Designing a nanobody against a clostridial heavy-metal-associated domain

The surface this nanobody covers is made mostly of beta strands, with hydrophobic and aromatic side chains lying among polar and charged ones. It belongs to a heavy-metal-associated domain-containing protein from Clostridia. All structures and binding effects described here are computed predictions, not measurements.

Target sequence: MGSENLILRIEGIRSEDDRLEVKKILESINGVSWVCVDGTAGTAVVVFDPDHTPQDELINAVMEAGYTVKRFFNC

Starting binder: EVQLVESGGGLVQPGGSLTLSCAASGFTSSIDFAAWYRQAPGKKRELVAFILAGGSTNYMDSVKGRFTISRDNAKNSVYLQMNSLRAEDTAVYYCAADSDDEDEISWGQGTLVTVSS

Predicted starting complex, target first:
């Protein structure tokens, strides 16, 4: 109730700068409480409040920055 | 077929310790995202801890410093070491995992942890 987890598989993370950029983009979105980005597999885990932010807003923000979201899962 | 089987749950006194194990089978590639969730009666399932292929881990605030998630890729297994257990940790614990070959998160059937005097 008020918190969900989105797991993103992201292509295009090629450096620590990319990883930090993705992390900052997701953390800046209202309703996101926590972000972890792993550059090895290109996986991001986002804890968010779907009443503030729909999951598509999270996905779109990553794609608008130039990264590809290969797959995603809502847990 | 993909299967996750949790074990290690049981009854323990406050302050005690348990180790949960999650054995994965049927994955054709290595596990990337692995997590433990828990659900207490009448409450929503909540993320407890997760570990990613690169070794990144995270914990919910109430378990930080008490719980440790780990993985053994050779055994295709995920573990949750639970120390300093409290009554509030009582729940059914579920293992969840994903790999590049799967379109969905796989879930185990759960293992019950009861922390009571």
């Amino acid at each position: 109730m008020g918190s969900e987890n989105l797991i993103l598989r992201i292509e295009g993370i090629r450096s620590e700068d990319d990883r930090l950029e993705v992390k900052k983009i997701l953390e800046s979105i209202n309703g996101v409480s926590w972000v972890c980005v792993d550059g090895t597999a290109g996986t991001a885990v986002v804890v968010f409040d779907p009443d503030h932010t729909p999951q598509d807003e999270l996905i779109n923000a990553v794609m608008e920055a130039g990264y590809t979201v290969k797959r995603f899962f809502n847990c | 077929e993909v299967q996750l089987v949790e074990s290690g749950g049981g009854l323990v006194q406050p302050g005690g310790s348990l180790t949960l194990s999650c054995a994965a089978s049927g994955f054709t590639s290595s596990i990337d995202f692995a997590a433990w969730y828990r659900q207490a009666p009448g409450k929503k399932r909540e993320l407890v801890a997760f570990i990613l292929a690169g070794g990144s881990t995270n914990y919910m605030d109430s378990v930080k410093g008490r719980f440790t998630i780990s993985r053994d890729n050779a055994k295709n297994s995920v573990y949750l070491q639970m120390n300093s257990l409290r009554a509030e940790d009582t729940a059914v614990y579920y293992c969840a995992a994903d790999s590049d070959d799967e379109d969905e998160i796989s879930w185990g059937q759960g293992t019950l942890v009861t922390v009571s005097s």

Residues are numbered sequentially along each chain, not by an antibody scheme. Each step makes substitutions in the working design, the best binder so far, and is compared with it.

1. The substitutions are L to N at position 52 (CDR2), D to E at 98 and D to S at 100 (both CDR3). L52 rests on target D38 and V45, while D98 and D100 form salt bridges with target R9 and R71, respectively. Does the variant retain, exceed or fall short of the working design's binding? Prediction: It falls far short. No reliable pose emerges, so lost packing and lost charge pairing are only possible causes.

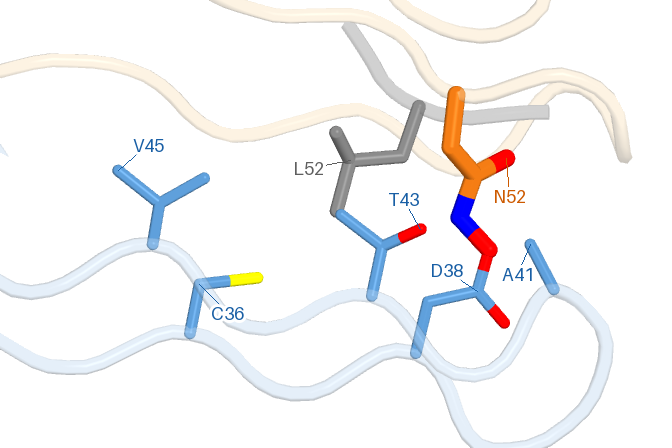
L to N at position 52 near target D38 and V45, with the old side chain gray, the new one orange and target residues blue. Dashes in these pictures mark polar contacts in a single prediction; the text follows the consensus of the predictions, so the two can differ.

2. Binder F50 (CDR2) lies against target W34, C36 and V45. In CDR3, D103 grazes the target and I105 sits on target F73 and C75. Do F to Y at position 50, D to N at 103 and I to R at 105 make a weaker binder? Prediction: Yes, far weaker. The complex cannot be modelled with confidence; arginine may be a poor fit for a hydrophobic contact.

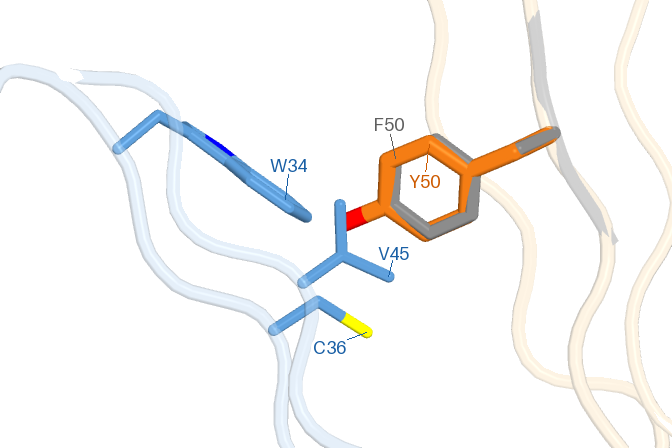
F to Y at position 50, laid onto the earlier pose beside target W34, C36 and V45.

3. In CDR1, S30 has no lasting contact and F33 covers target I7 and V45; A53 (CDR2) skims target D38 and A41. Do S to G at position 30, F to N at 33 and A to S at 53 improve binding, or are they a liability? Prediction: A large liability. There is no dependable pose, but removing the ring from a hydrophobic patch is a plausible cause.

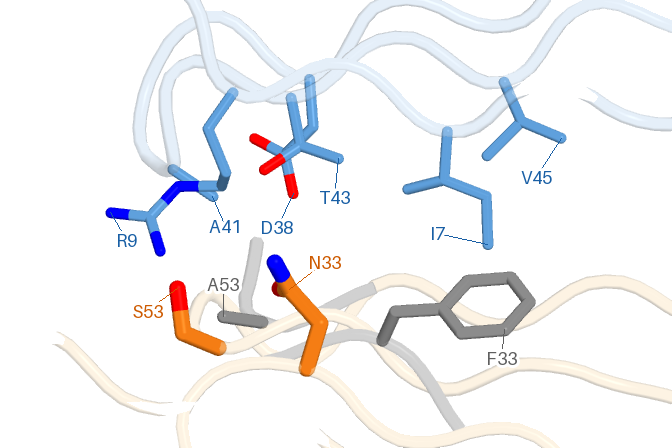
F to N at position 33 and A to S at 53, near target I7, D38, A41 and V45.

4. Binder D32 (CDR1) forms a salt bridge with target R9. With D to N at position 32, does binding match, exceed or fall short of the working design's? Prediction: It exceeds it, and N32 is carried forward. N32 lies against target R9 and A41, and binder A53 reaches target T40, although binder E102 loses its backbone hydrogen bond to target R71. A neutral amide may cost less to withdraw from water than a carboxylate.

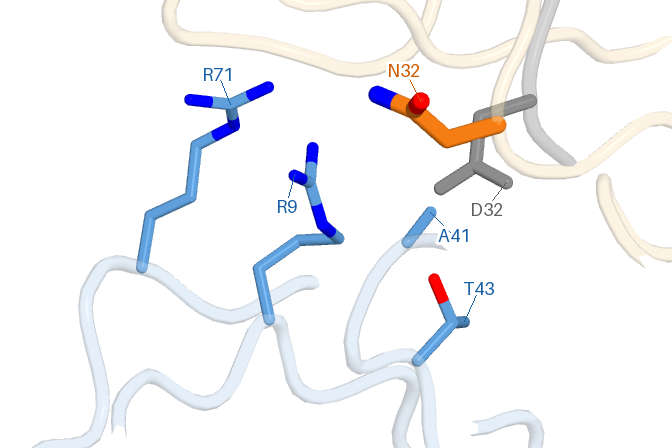
D to N at position 32, beside target R9 and A41.

5. Binder I105 leans on target F73 and C75. Does I to T at position 105 weaken binding? Prediction: Yes, greatly. The binder can no longer be placed confidently. Threonine is smaller and more polar, so this lone substitution suggests that the site needs hydrophobic bulk.

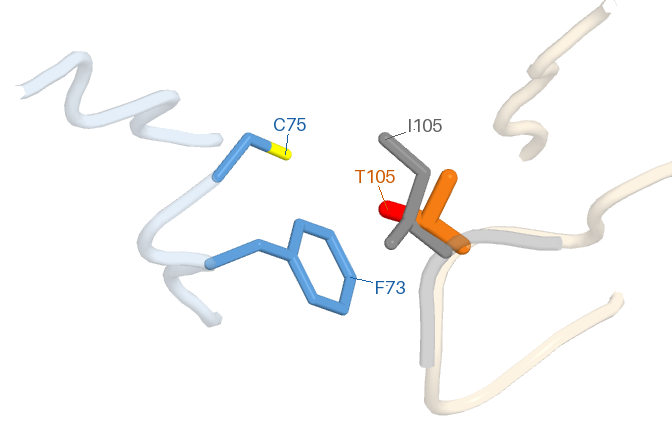
I to T at position 105, beside target F73 and C75.

6. Binder F33 covers target I7 and V45, and N58 (CDR2) touches target W34. Do F to M at position 33 and N to Y at 58 help binding, or are they a liability? Prediction: A liability. M33 keeps only target I7. Y58 reaches target W34 and V47, but binder F50 loses that tryptophan. Thinner coverage of the strands may outweigh gains elsewhere.

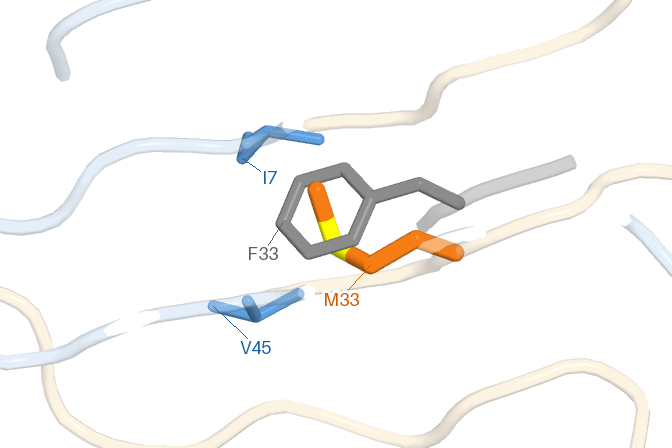
F to M at position 33, beside target I7 and V45.

7. Binder D103 only brushes target R71 and F73. Does P in its place, the substitution D to P at position 103, retain, raise or lower binding? Prediction: It roughly retains it, and the working design stays. Proline is just as peripheral, which probably explains why the lost charge matters little.

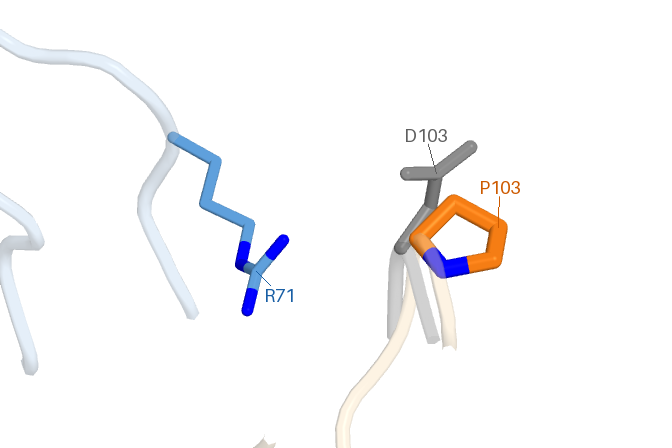
D to P at position 103, near target R71.

8. In CDR3, S99 makes a backbone hydrogen bond to target R71, which E102 scarcely reaches. Do S to D at position 99 and E to D at 102 make a weaker binder? Prediction: Yes, weaker. D99 bonds to target R9 instead and D102 to target R71, both through backbone, while binder D98 loses a salt bridge to that same R71. The added charge may shift the loop unfavorably.

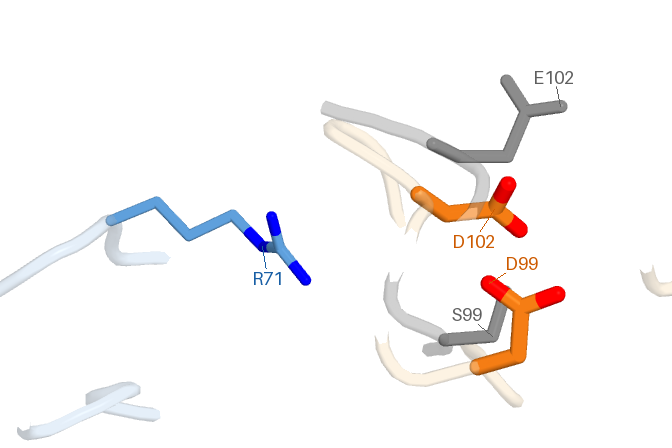
S to D at position 99 and E to D at 102, near target R71.

9. Binder N32 lies against target R9 and A41. Does N to W at position 32 improve binding, or is it a liability? Prediction: It is a liability. Tryptophan keeps both contacts, but binder D98 loses its salt bridge to target R9, and binder S99 its backbone bond to target R71. Although other CDR3 residues bond there instead, the bulky ring may disturb the loop's fit.

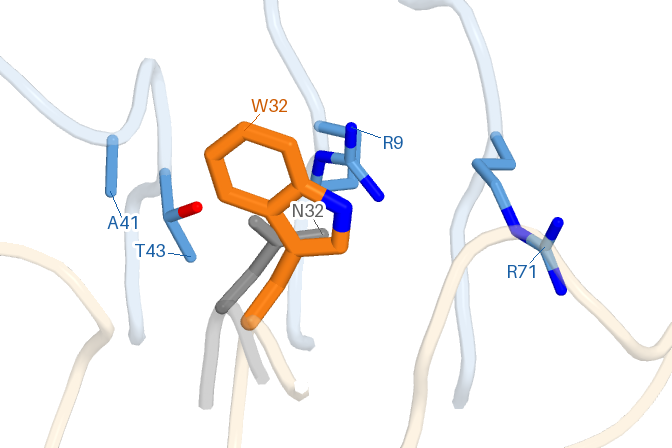
N to W at position 32, near target R9, A41 and R71.

10. The substitutions are F to Y at position 33, G to S at 54 (CDR2) and D to V at 98. F33 covers target I7 and V45, G54 makes a backbone bond to target D38, and D98 pairs with target R9 and R71 while touching F73. Does the variant retain, exceed or fall short of the working design's binding? Prediction: It exceeds it, and all three are kept. Y33 preserves its packing and adds a hydrogen bond to target N5, S54 adds packing on target D38, and V98 stays on target F73 without the salt bridges. Any of these could contribute.

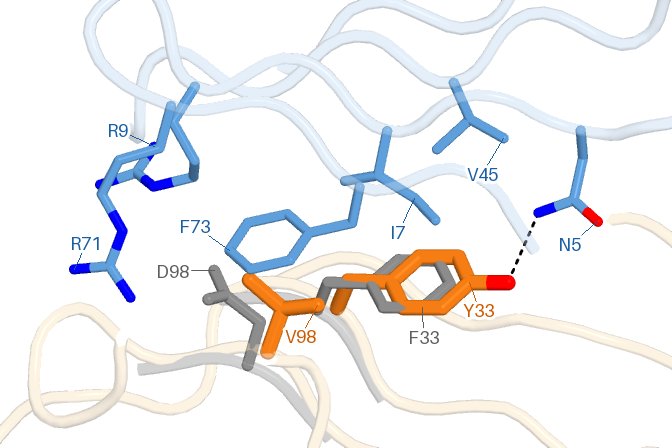
F to Y at position 33 and D to V at 98, near target N5, I7, V45 and F73.

11. Binder F50 and L52 share target C36 and V45, and I105 now touches target F73 and C75 only lightly. Do F to E at position 50, L to Y at 52 and I to L at 105 weaken binding? Prediction: Yes, severely. No trustworthy pose results. A charge on the hydrophobic patch or crowding by tyrosine could be responsible.

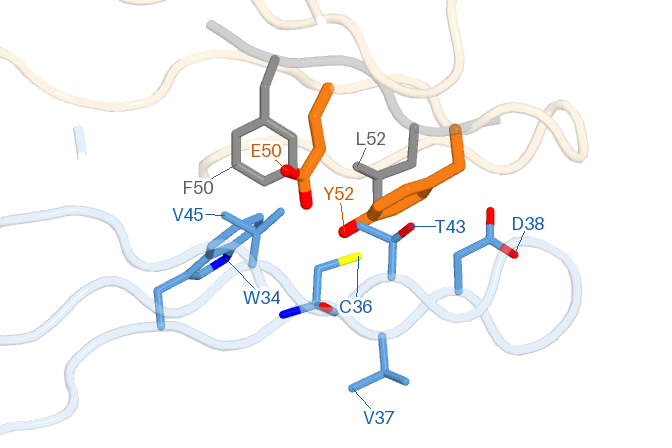
L to Y at position 52 and F to E at 50, near target W34, C36, D38 and V45.

12. Binder N32 and Y33 hydrogen-bond to target R9 and N5, respectively. Are N to D at position 32 and Y to F at 33 an improvement or a liability? Prediction: A liability. D32 regains the salt bridge to target R9, but F33 cannot bond to target N5, and binder L52 and S54 lose packing. This fits the preference seen in step 4, though either substitution may contribute.

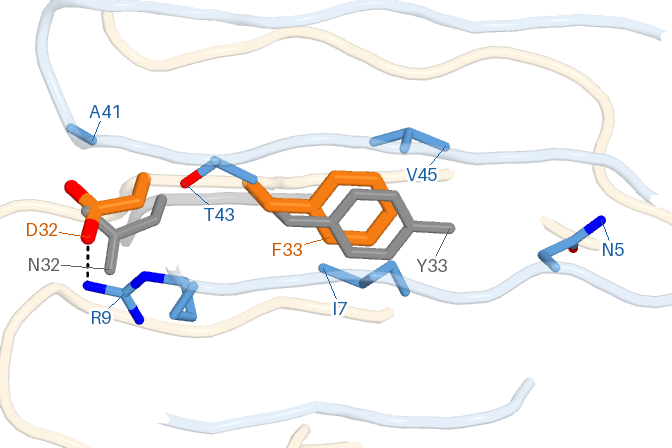
N to D at position 32 and Y to F at 33, near target N5, I7, R9 and V45.

13. Binder D103 sits at the fringe of target R71 and F73. With D to Y at position 103, does binding match, exceed or fall short of the working design's? Prediction: It about matches it, and D103 stays. Tyrosine settles against target R71 without clear benefit, suggesting, as proline does, a tolerant position.

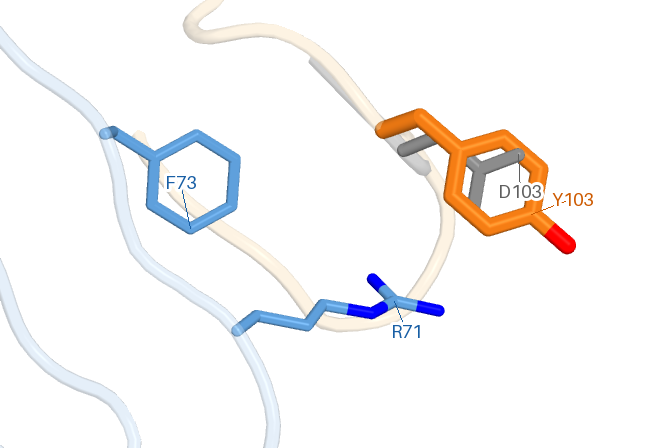
D to Y at position 103, beside target R71 and F73.

14. Binder D100 forms salt bridges with target R9 and K70 and a backbone bond to target R71. Does D to Y at position 100 make a weaker binder? Prediction: Yes, much weaker. The pose becomes uncertain. This basic cluster probably needs a compact negative partner, which a large neutral ring cannot supply.

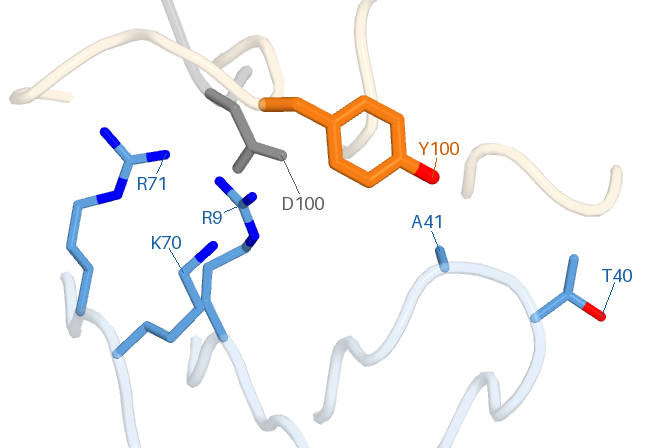
D to Y at position 100, near target R9, K70 and R71.

15. In CDR2, S56 hardly reaches target C36, and N58 rests on target W34. Do S to I at position 56 and N to G at 58 improve binding, or are they a liability? Prediction: They improve it, and both are kept. I56 lies across target C36 and D38, while G58 only grazes target W34, and binder L52 and S54 give up some packing. The added hydrophobic surface may compensate, but neither substitution is tested alone.

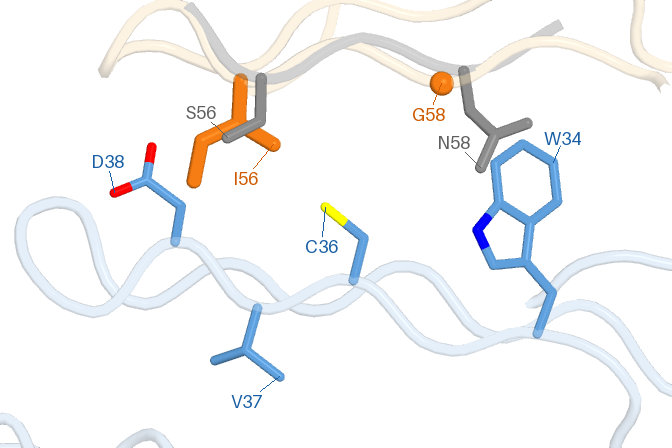
S to I at position 56 and N to G at 58, near target W34, C36 and D38.

16. Binder N32 rests on target R9, and S54 holds target D38 through backbone and side-chain hydrogen bonds. With N to D at position 32 and S to G at 54, does the variant retain, exceed or fall short of the working design's binding? Prediction: It falls far short. D32 trades packing for a salt bridge to target R9, and G54 keeps only the backbone bond. The missing hydroxyl may compound the cost of a charge at position 32.

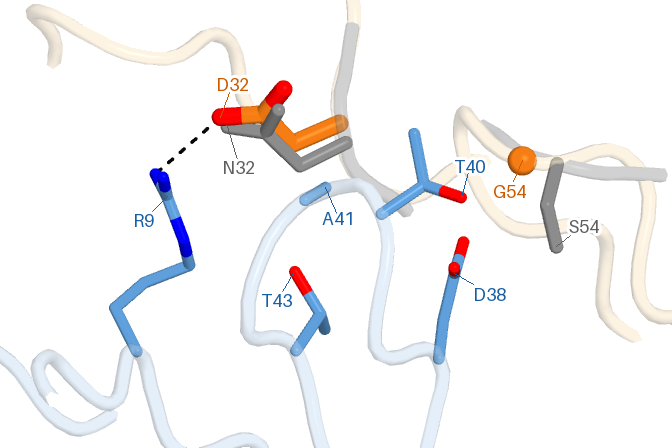
N to D at position 32 and S to G at 54, near target R9 and D38.

The best design comes from step 15 and carries the new residues N32, Y33, S54, I56, G58 and V98. It is predicted to bind far better than the starting binder, with a confidently modelled interface.

Final binder: EVQLVESGGGLVQPGGSLTLSCAASGFTSSINYAAWYRQAPGKKRELVAFILASGITGYMDSVKGRFTISRDNAKNSVYLQMNSLRAEDTAVYYCAAVSDDEDEISWGQGTLVTVSS

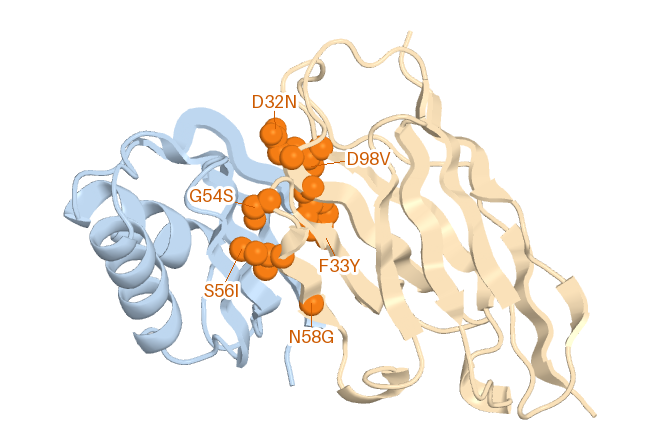
The whole final complex, with the target pale blue, the binder pale orange and side chains that differ from the start as orange spheres.

The predictions favor hydrophobic coverage of the target's strands. Binder position 33 suits an aromatic ring over target I7 and V45, with tyrosine also reaching target N5, as framework Y37 does. Binder F50, L52 and I56 cover the area around target W34, C36, D38 and V45, while binder V98 and I105 meet target F73 and C75.

Among polar residues, they favor neutral asparagine at position 32 beside target R9, serine at 54 bonded to target D38, and aspartate at 100 facing target R9, K70 and R71. Backbone bonds from CDR3 also hold that R71. Single substitutions support the choices at 32, 100 and 105; the others rest on combined changes and modelled contacts. Position 103 tolerates both proline and tyrosine.

The predictions argue against aspartate or tryptophan at 32, tyrosine at 100, threonine at 105 and, less certainly, polar or charged replacements for the hydrophobic contacts at 33, 50 and 52.